Engineer: The target is a 4-oxalocrotonate tautomerase domain-containing protein from Streptomyces.

Target sequence: MPHFTVHISEAALDETAEEGLIRRLADAVGSVYGKQFSRLVAVDLIGIPQRRRGIGGKPTDHLAPNITLSLREAAYRHPDVPNAPARLITAITDAVADVLGEQTREQVTVGLLSVPEGRSGTGGRVA

Starting nanobody, numbered sequentially along the chain: EVQLVESGGGLVQAGGSLRLSCVASGISISFTIVAWYRQPPGNERDWVATIFGTITLYADSVKGRFTVSRDNAKNTLYLQMNSLEPEDTATYYCWDFDHSIWGQGTLVTVSS

The two are predicted to dock like this:
């Protein structure tokens, strides 16, 4: 299952942003792999309160969005999707900027995590 | 080498039922996204259904009539098609996401 973990300022999360991020991040995956794959995407939104992010050993008020996507490794090397990692980074950044405003684009960070074959499970079974 | 082989197609009357099979080799269907597509005569391939883990997804046109399932012991994907309509006439293909491998297809013809 494609899975997003979004770390973002608690203050930035309202009903509109929540619904927009959930929808637009799912659609970002669909834009790369095919529209039907949007329906497989899980999104977790994690609000960071003031003072709960640190940079350089100090708490900071700079709570720019940090987006992590976890996919099976095969998706990043998919034969039908050239340059999937770069396309995902672009599509995810566009999705966040469209929801939170263009001023956030330069601050958005995206990490793509890979799950190797045999390293995910559901219901206690490798899946 | 990854191979997918569909079977179970044929001629059926409208309102009837048919079950398609897709036997996989070279992969385990338990660990990948597998799907059914169909290509109506003279048209492009359309997505029908997907199974991934415990998640099943259906195109709106088949929801409630078609059921995708699998038998892990036989490494086989199934498509149970009920309440068939002439618009369901197509060559049906199974597809593996990881390798983008298609089977050769099985023809389903639904007569009125």

Analyst: Every structure and binding change here comes from computer prediction, with nothing measured in the lab.

Engineer: What does Y58F/F97M do to the nanobody's binding?

Analyst: It greatly weakens predicted binding. In the starting design, Tyr58 in CDR2 makes a backbone hydrogen bond to target Arg39. Phe97 in CDR3 nestles among the target's Tyr33, Phe37, Ala75 and His78, with a backbone hydrogen bond to that histidine. The variant has no reliable pose, so neither mutation can be singled out. The starting design remains the template, the best so far, on which each new variant is built.

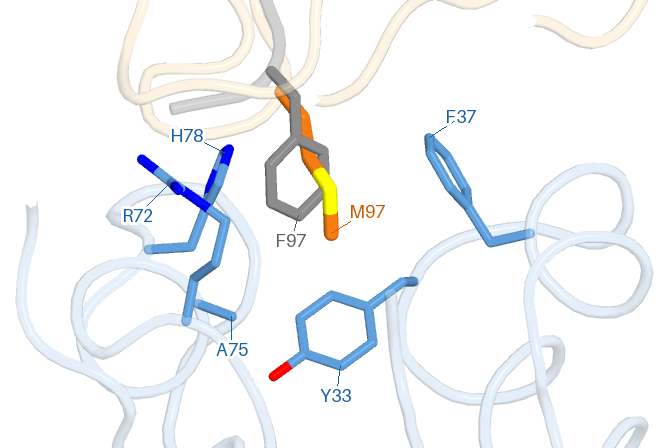
F97M beside target Tyr33, Phe37, Ala75 and His78, with the old side chain gray, the new one orange and target residues blue. Here and below, any dashes link polar atoms that lie close in one sampled model; the description keeps to bonds found in a majority of the models.

Engineer: Is S30R/F31D, in CDR1, better, worse or the same as the template?

Analyst: Better, by prediction, and it becomes the template. Ser30 only grazes target Ala127, while Phe31 rests on target Val126 and Ala127. Now Asp31 touches target Thr122 and forms a salt bridge with target Arg125, which Arg30 lies against despite their like charges. The pose also shifts: binder Ile33 and Phe52 reach target Leu40 and binder Trp95 hydrogen-bonds to target His78, while Ile55 leaves target Met1 and the backbone bonds of Tyr58 and Phe97 drop out. The salt bridge plausibly helps, but the gain belongs to the pair.

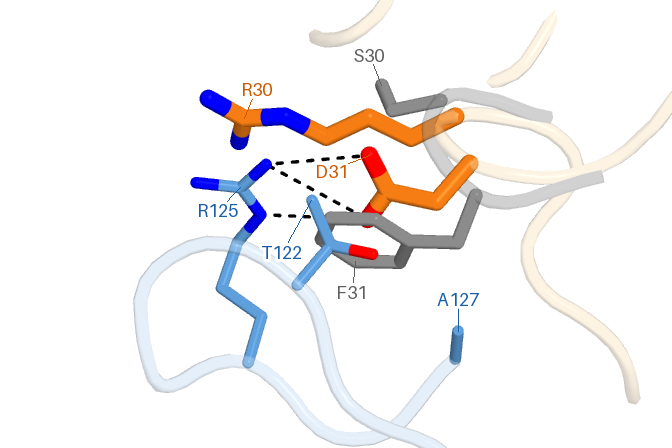
S30R/F31D near target Thr122, Arg125 and Ala127, with the old binder overlaid on the new pose.

Engineer: Is binding preserved, improved or reduced following D98N?

Analyst: Sharply reduced in the prediction. In this template, Asp98 of CDR3 sits against target Arg72, and with asparagine no dependable pose emerges. The two side chains are nearly the same size, so the lost negative charge is the likely cause.

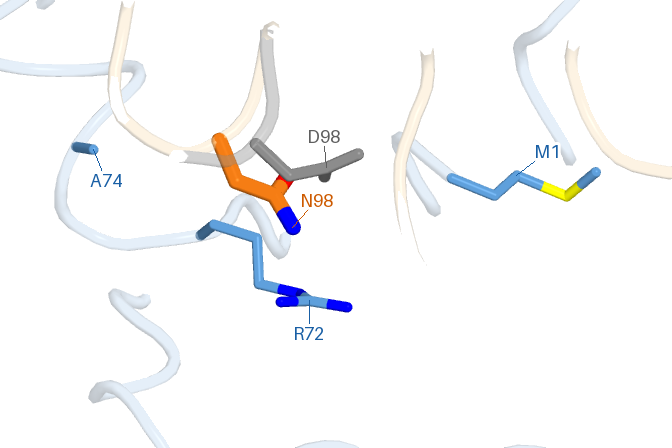
D98N near target Met1, Arg72 and Ala74, with the variant overlaid on the earlier design's pose.

Engineer: Is T32D expected to increase affinity?

Analyst: Yes, a large increase is expected. Thr32 in CDR1 hardly reaches Arg72, on a strand of the target, whereas Asp32 forms a salt bridge with it. A second carboxylate alongside Asp98 appears to suit this arginine. The template now includes T32D.

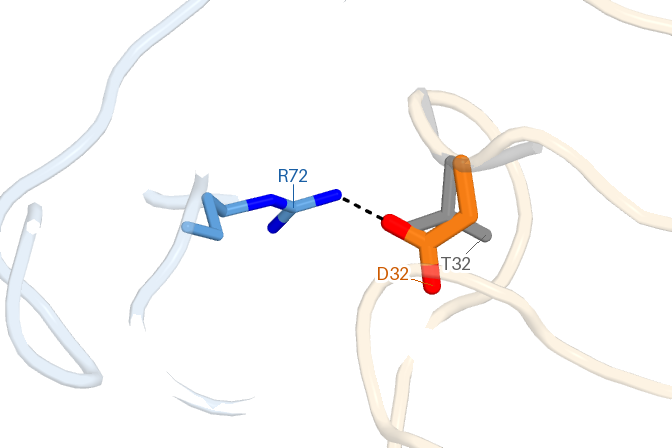
T32D and target Arg72.

Engineer: What does S28T/F52H do to binding?

Analyst: Nothing notable; predicted binding holds about steady. Position 28 in CDR1 makes no lasting contact as serine or threonine. Phe52 in CDR2 lies on target Met1 and Leu40, which the smaller, more polar histidine only brushes. That packing may be dispensable, but the template stays as it is.

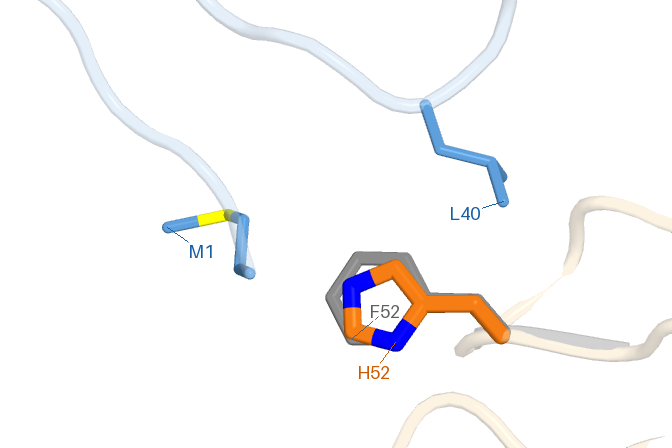
F52H beside target Met1 and Leu40.

Engineer: How does T56L/S100A compare with the template?

Analyst: It is predicted to bind better, and both mutations carry forward. Neither threonine nor leucine at CDR2 position 56 touches the target consistently. In CDR3, Ala100 keeps the packing that Ser100 has on target Ala74 and His78, but gives up the hydrogen bond to His78. These contacts don't explain the gain, and either mutation could be responsible.

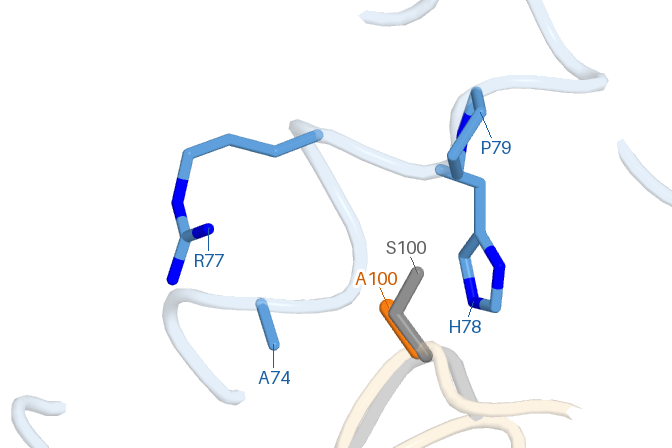
S100A near target Ala74, Arg77, His78 and Pro79.

Engineer: Does H99W preserve, improve or reduce binding?

Analyst: It reduces predicted binding greatly. His99 in CDR3 hydrogen-bonds to Glu117 in a target loop. Tryptophan merely leans on that glutamate, and binder Asp31 picks up a contact with target Ala127. The carboxylate probably prefers a well-placed hydrogen-bond donor to a broad ring.

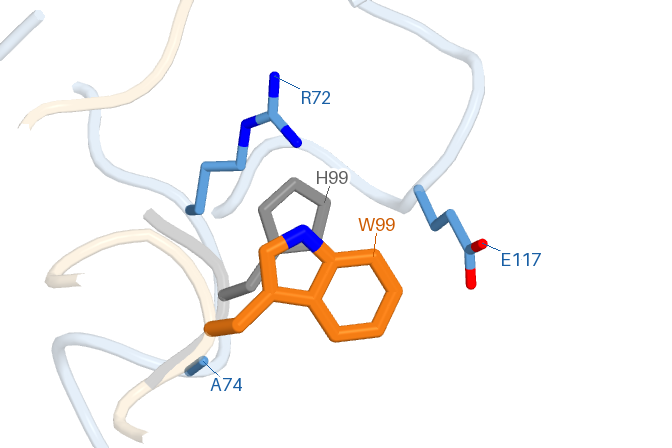
H99W with target Arg72, Ala74 and Glu117.

Engineer: Should we expect higher affinity from L57Q?

Analyst: No, a large decrease is expected. Leu57 in CDR2 fits against the target's Gln36, Arg39 and Leu40. Glutamine hydrogen-bonds to the backbone of Gln36, but retains packing only on Leu40. The new bond apparently cannot replace leucine's nonpolar fit at the end of this helix.

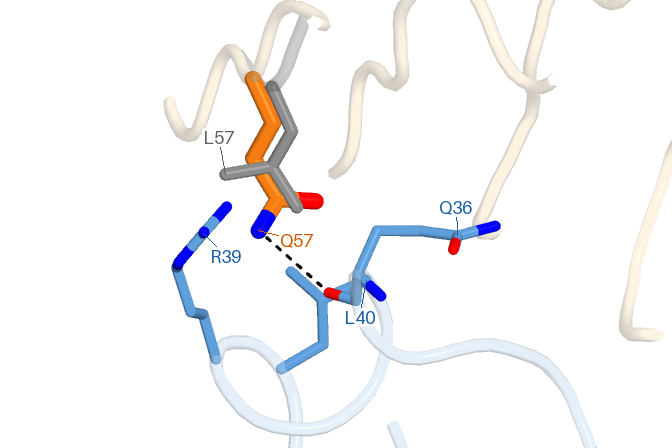
L57Q among target Gln36, Arg39 and Leu40.

Engineer: What happens to binding with L57I/A100Y?

Analyst: It is predicted to weaken severely. Ile57 touches the same target residues as leucine. Tyr100 keeps alanine's contacts, reaches target Pro79 and hydrogen-bonds to the backbone of target Ala74. Elsewhere, though, binder His99 loses its bond to target Glu117, Trp95 loses its packing on target His78, and Lys63 approaches the like-charged target Arg39. The bulky tyrosine may displace CDR3, although isoleucine's different branching could also matter.

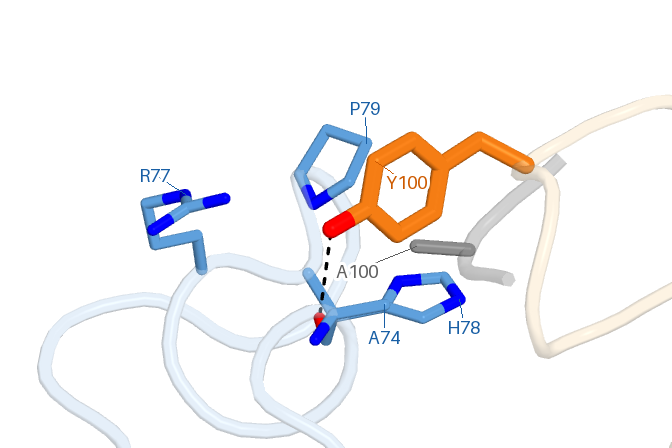
A100Y near target Ala74, Arg77, His78 and Pro79.

Engineer: Is D32W/D98Y better than the template, worse or the same?

Analyst: Far worse, as modelled, with no trustworthy pose. Both aspartates form salt bridges with target Arg72 in the current template. Replacing them with large, neutral rings removes that charge pairing and may crowd the site too.

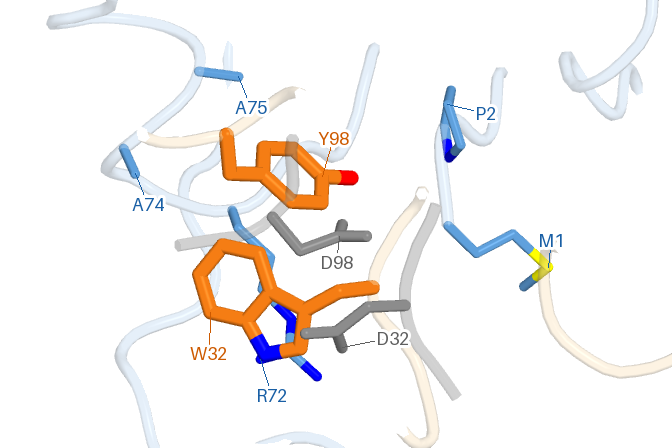
D32W/D98Y near target Met1, Pro2, Arg72, Ala74 and Ala75.

Engineer: Is binding preserved, improved or reduced with L57S?

Analyst: Much reduced, according to the prediction. Serine still touches target Arg39 but loses leucine's contacts with target Gln36 and Leu40. A new backbone hydrogen bond from binder Leu56 to that arginine does not compensate. As with glutamine, a polar side chain seems a poor substitute here.

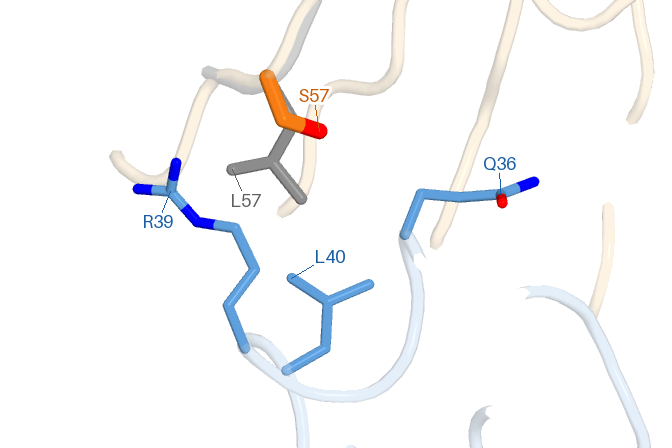
L57S beside target Gln36, Arg39 and Leu40.

Engineer: Is L57S/W95S expected to raise affinity?

Analyst: No, a steep drop is expected. Ser57 again keeps only target Arg39. Trp95 in CDR3 lies against target Phe37 and His78, and serine there has no stable contact. Losing that aromatic packing looks costly, but L57S alone already does comparable damage, so the tryptophan's share is unknown.

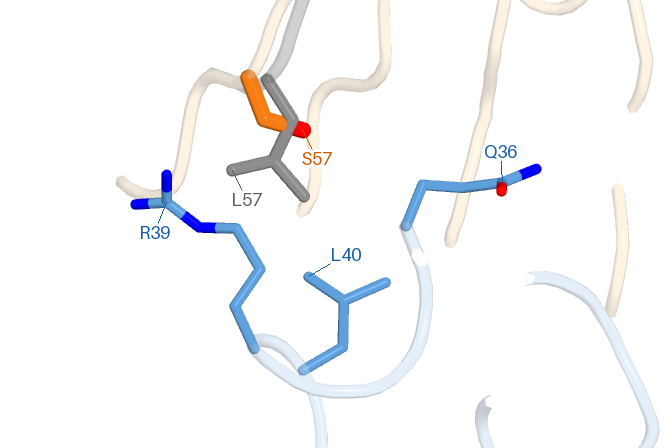
L57S, from the L57S/W95S variant, with target Gln36, Arg39 and Leu40.

Engineer: What does L57Y/D98N do to binding?

Analyst: It weakens predicted binding drastically, leaving no credible pose. The mutations disturb both Leu57's seat on target Gln36, Arg39 and Leu40 and Asp98's salt bridge to target Arg72. D98N alone has the same effect on an earlier template, so this says little about tyrosine at 57.

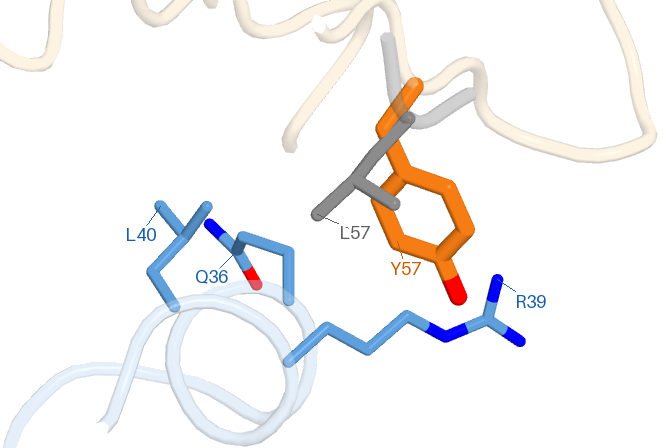
L57Y near target Gln36, Arg39 and Leu40.

Engineer: Where does W95Y/D96Y stand against the template?

Analyst: Predicted binding is far worse. Tyr95 trades tryptophan's packing on target Phe37 and His78 for hydrogen bonds to target His78 and Asp80. Next door in CDR3, Asp96 only skims target His78, and Tyr96 has no regular contact. Binder Arg30 and Asp31 also let go of target Arg125. The new polar bonds seem not to cover these losses, though the mutations' effects can't be separated.

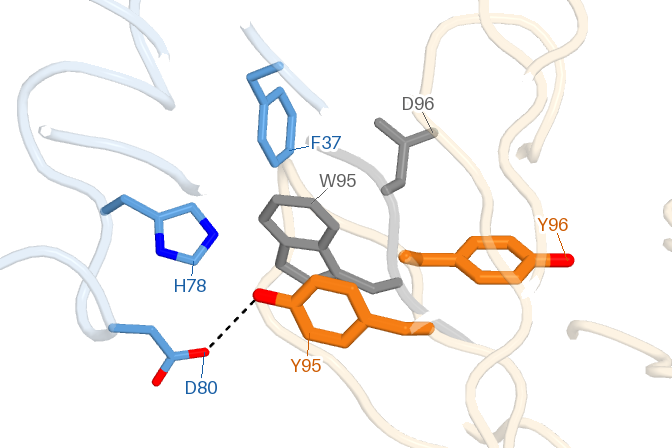
W95Y/D96Y with target Phe37, His78 and Asp80.

Engineer: Does binding hold, improve or fall following I33Y in the binder's CDR1?

Analyst: It falls a long way in the prediction. Tyrosine touches target Phe37 and Leu40 just as isoleucine does. However, binder Asp32 loses its salt bridge to target Arg72 and Leu57 comes off target Gln36, even as Tyr58 regains its backbone bond to target Arg39. The larger ring probably pushes neighboring contacts out of place.

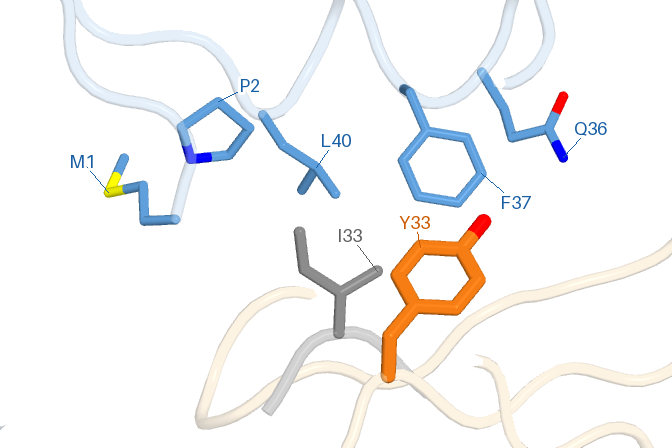
I33Y among target Met1, Pro2, Gln36, Phe37 and Leu40.

Engineer: Would F97L be expected to increase affinity?

Analyst: No, it is expected to lower it substantially. Leucine still meets target Tyr33 and Phe37. It loses phenylalanine's packing on target Ala75 and His78, along with the backbone hydrogen bond to His78 present in this template. Hydrophobicity alone seems insufficient, and the pocket probably needs the ring to span it. That also fits the result for the variant containing F97M.

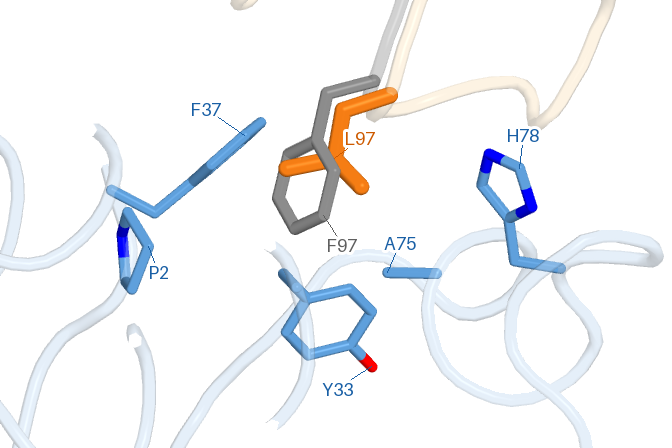
F97L with target Pro2, Tyr33, Phe37, Ala75 and His78.

Engineer: How does R30A affect binding?

Analyst: It weakens predicted binding, though not drastically. Arg30 lies along target Arg125, and alanine makes no sustained contact. Arginines can pack together despite their charges, and here that contact apparently outweighs the repulsion, perhaps helped by the binder's adjacent Asp31.

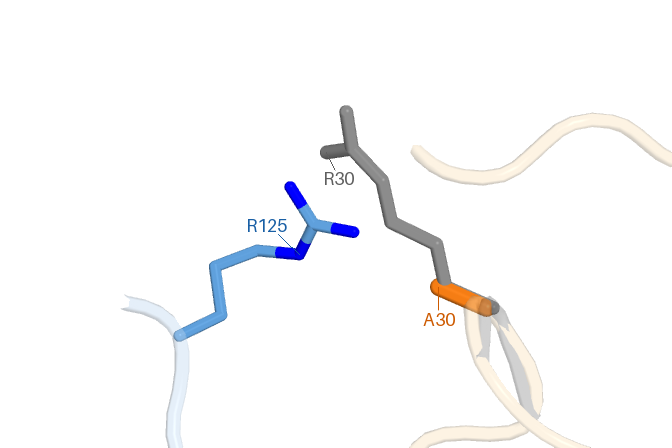
R30A and target Arg125.

Engineer: Is D98Y by itself better, worse or the same?

Analyst: Much worse, by prediction. Tyrosine rests on target Arg72 and Ala74 but cannot make aspartate's salt bridge. The bridges from binder Asp32 to target Arg72 and from Asp31 to target Arg125 vanish too. Together with D98N, this suggests that position 98 needs its charge. A pose does survive here, so D32W probably adds to the disruption in D32W/D98Y.

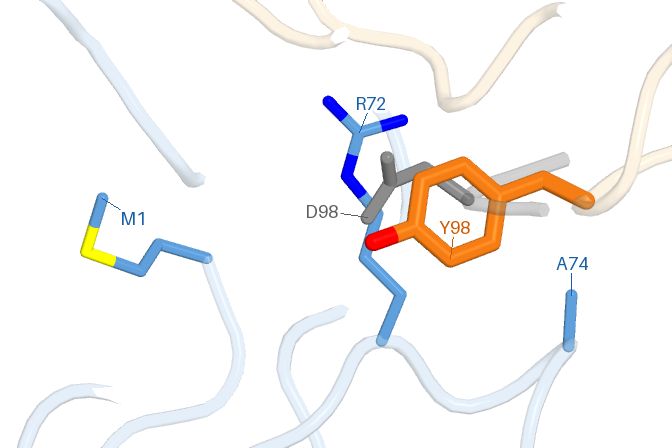
D98Y near target Met1, Arg72 and Ala74.

Engineer: Is binding preserved, improved or reduced following D31K/D98Y?

Analyst: Heavily reduced, as computed. Lys31 gives up aspartate's contact with target Thr122 and salt bridge to target Arg125, instead touching target Ala127 and making a backbone hydrogen bond to target Arg72. Tyr98 again sits on target Arg72 and Ala74 without a salt bridge. Binder Arg30, Trp95 and His99 also lose contacts. Lysine looks ill suited to this positive surface, but D98Y alone is enough for a large loss.

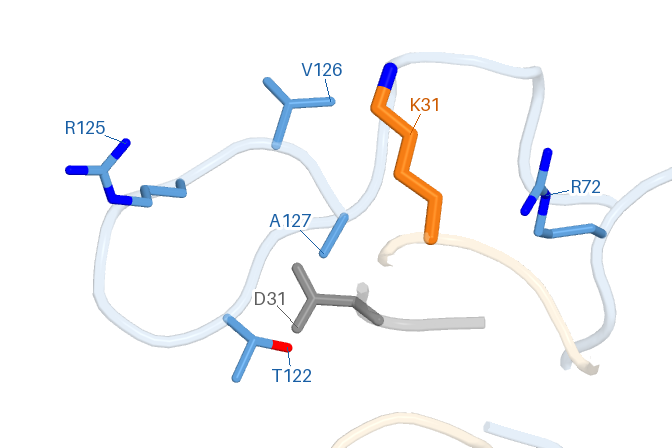
D31K near target Arg72, Thr122, Arg125, Val126 and Ala127.

Engineer: Which design comes out best overall?

Analyst: The template carrying S30R/F31D/T32D/T56L/S100A. It is predicted to bind far better than the starting nanobody, with a confidently modelled interface.

Final sequence: EVQLVESGGGLVQAGGSLRLSCVASGISIRDDIVAWYRQPPGNERDWVATIFGTILLYADSVKGRFTVSRDNAKNTLYLQMNSLEPEDTATYYCWDFDHAIWGQGTLVTVSS

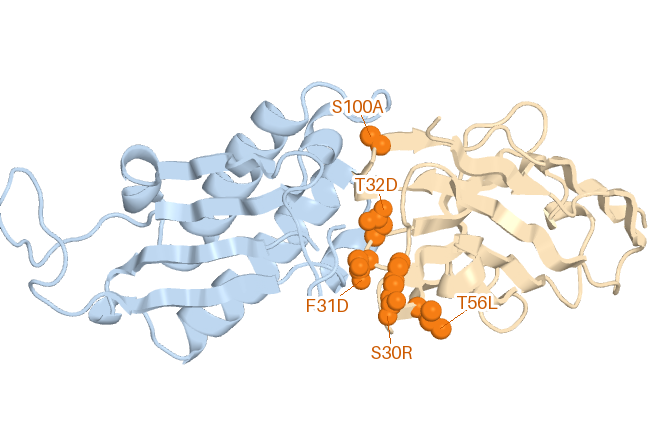
The final complex, with the target pale blue, the binder pale orange and the side chains that differ from the start as orange spheres.

Engineer: What does this target want from a binder?

Analyst: The predictions favor negative charge facing its arginines. Binder Asp32 and Asp98 pair with target Arg72, and single mutations support both. Asp31 pairs with target Arg125, though its contribution is never isolated, and arginine beside it at 30 does better than alanine. Histidine at 99 supplies a hydrogen bond to target Glu117.

They also favor closely fitted nonpolar side chains: Phe97 across the target's Tyr33, Phe37, Ala75 and His78, Ile33 on target Phe37 and Leu40, and Leu57 on target Gln36, Arg39 and Leu40. Trp95 and a small residue at 100 look useful too, though that evidence comes from paired mutations. Binder positions 28 and 52 appear more tolerant, and the role of Leu56 is unexplained.

The predictions argue against neutralizing Asp98, making position 57 polar, taking the ring from 97, or putting larger aromatics at 33 or 99. Here, a new hydrogen bond seldom makes up for lost packing or a broken salt bridge.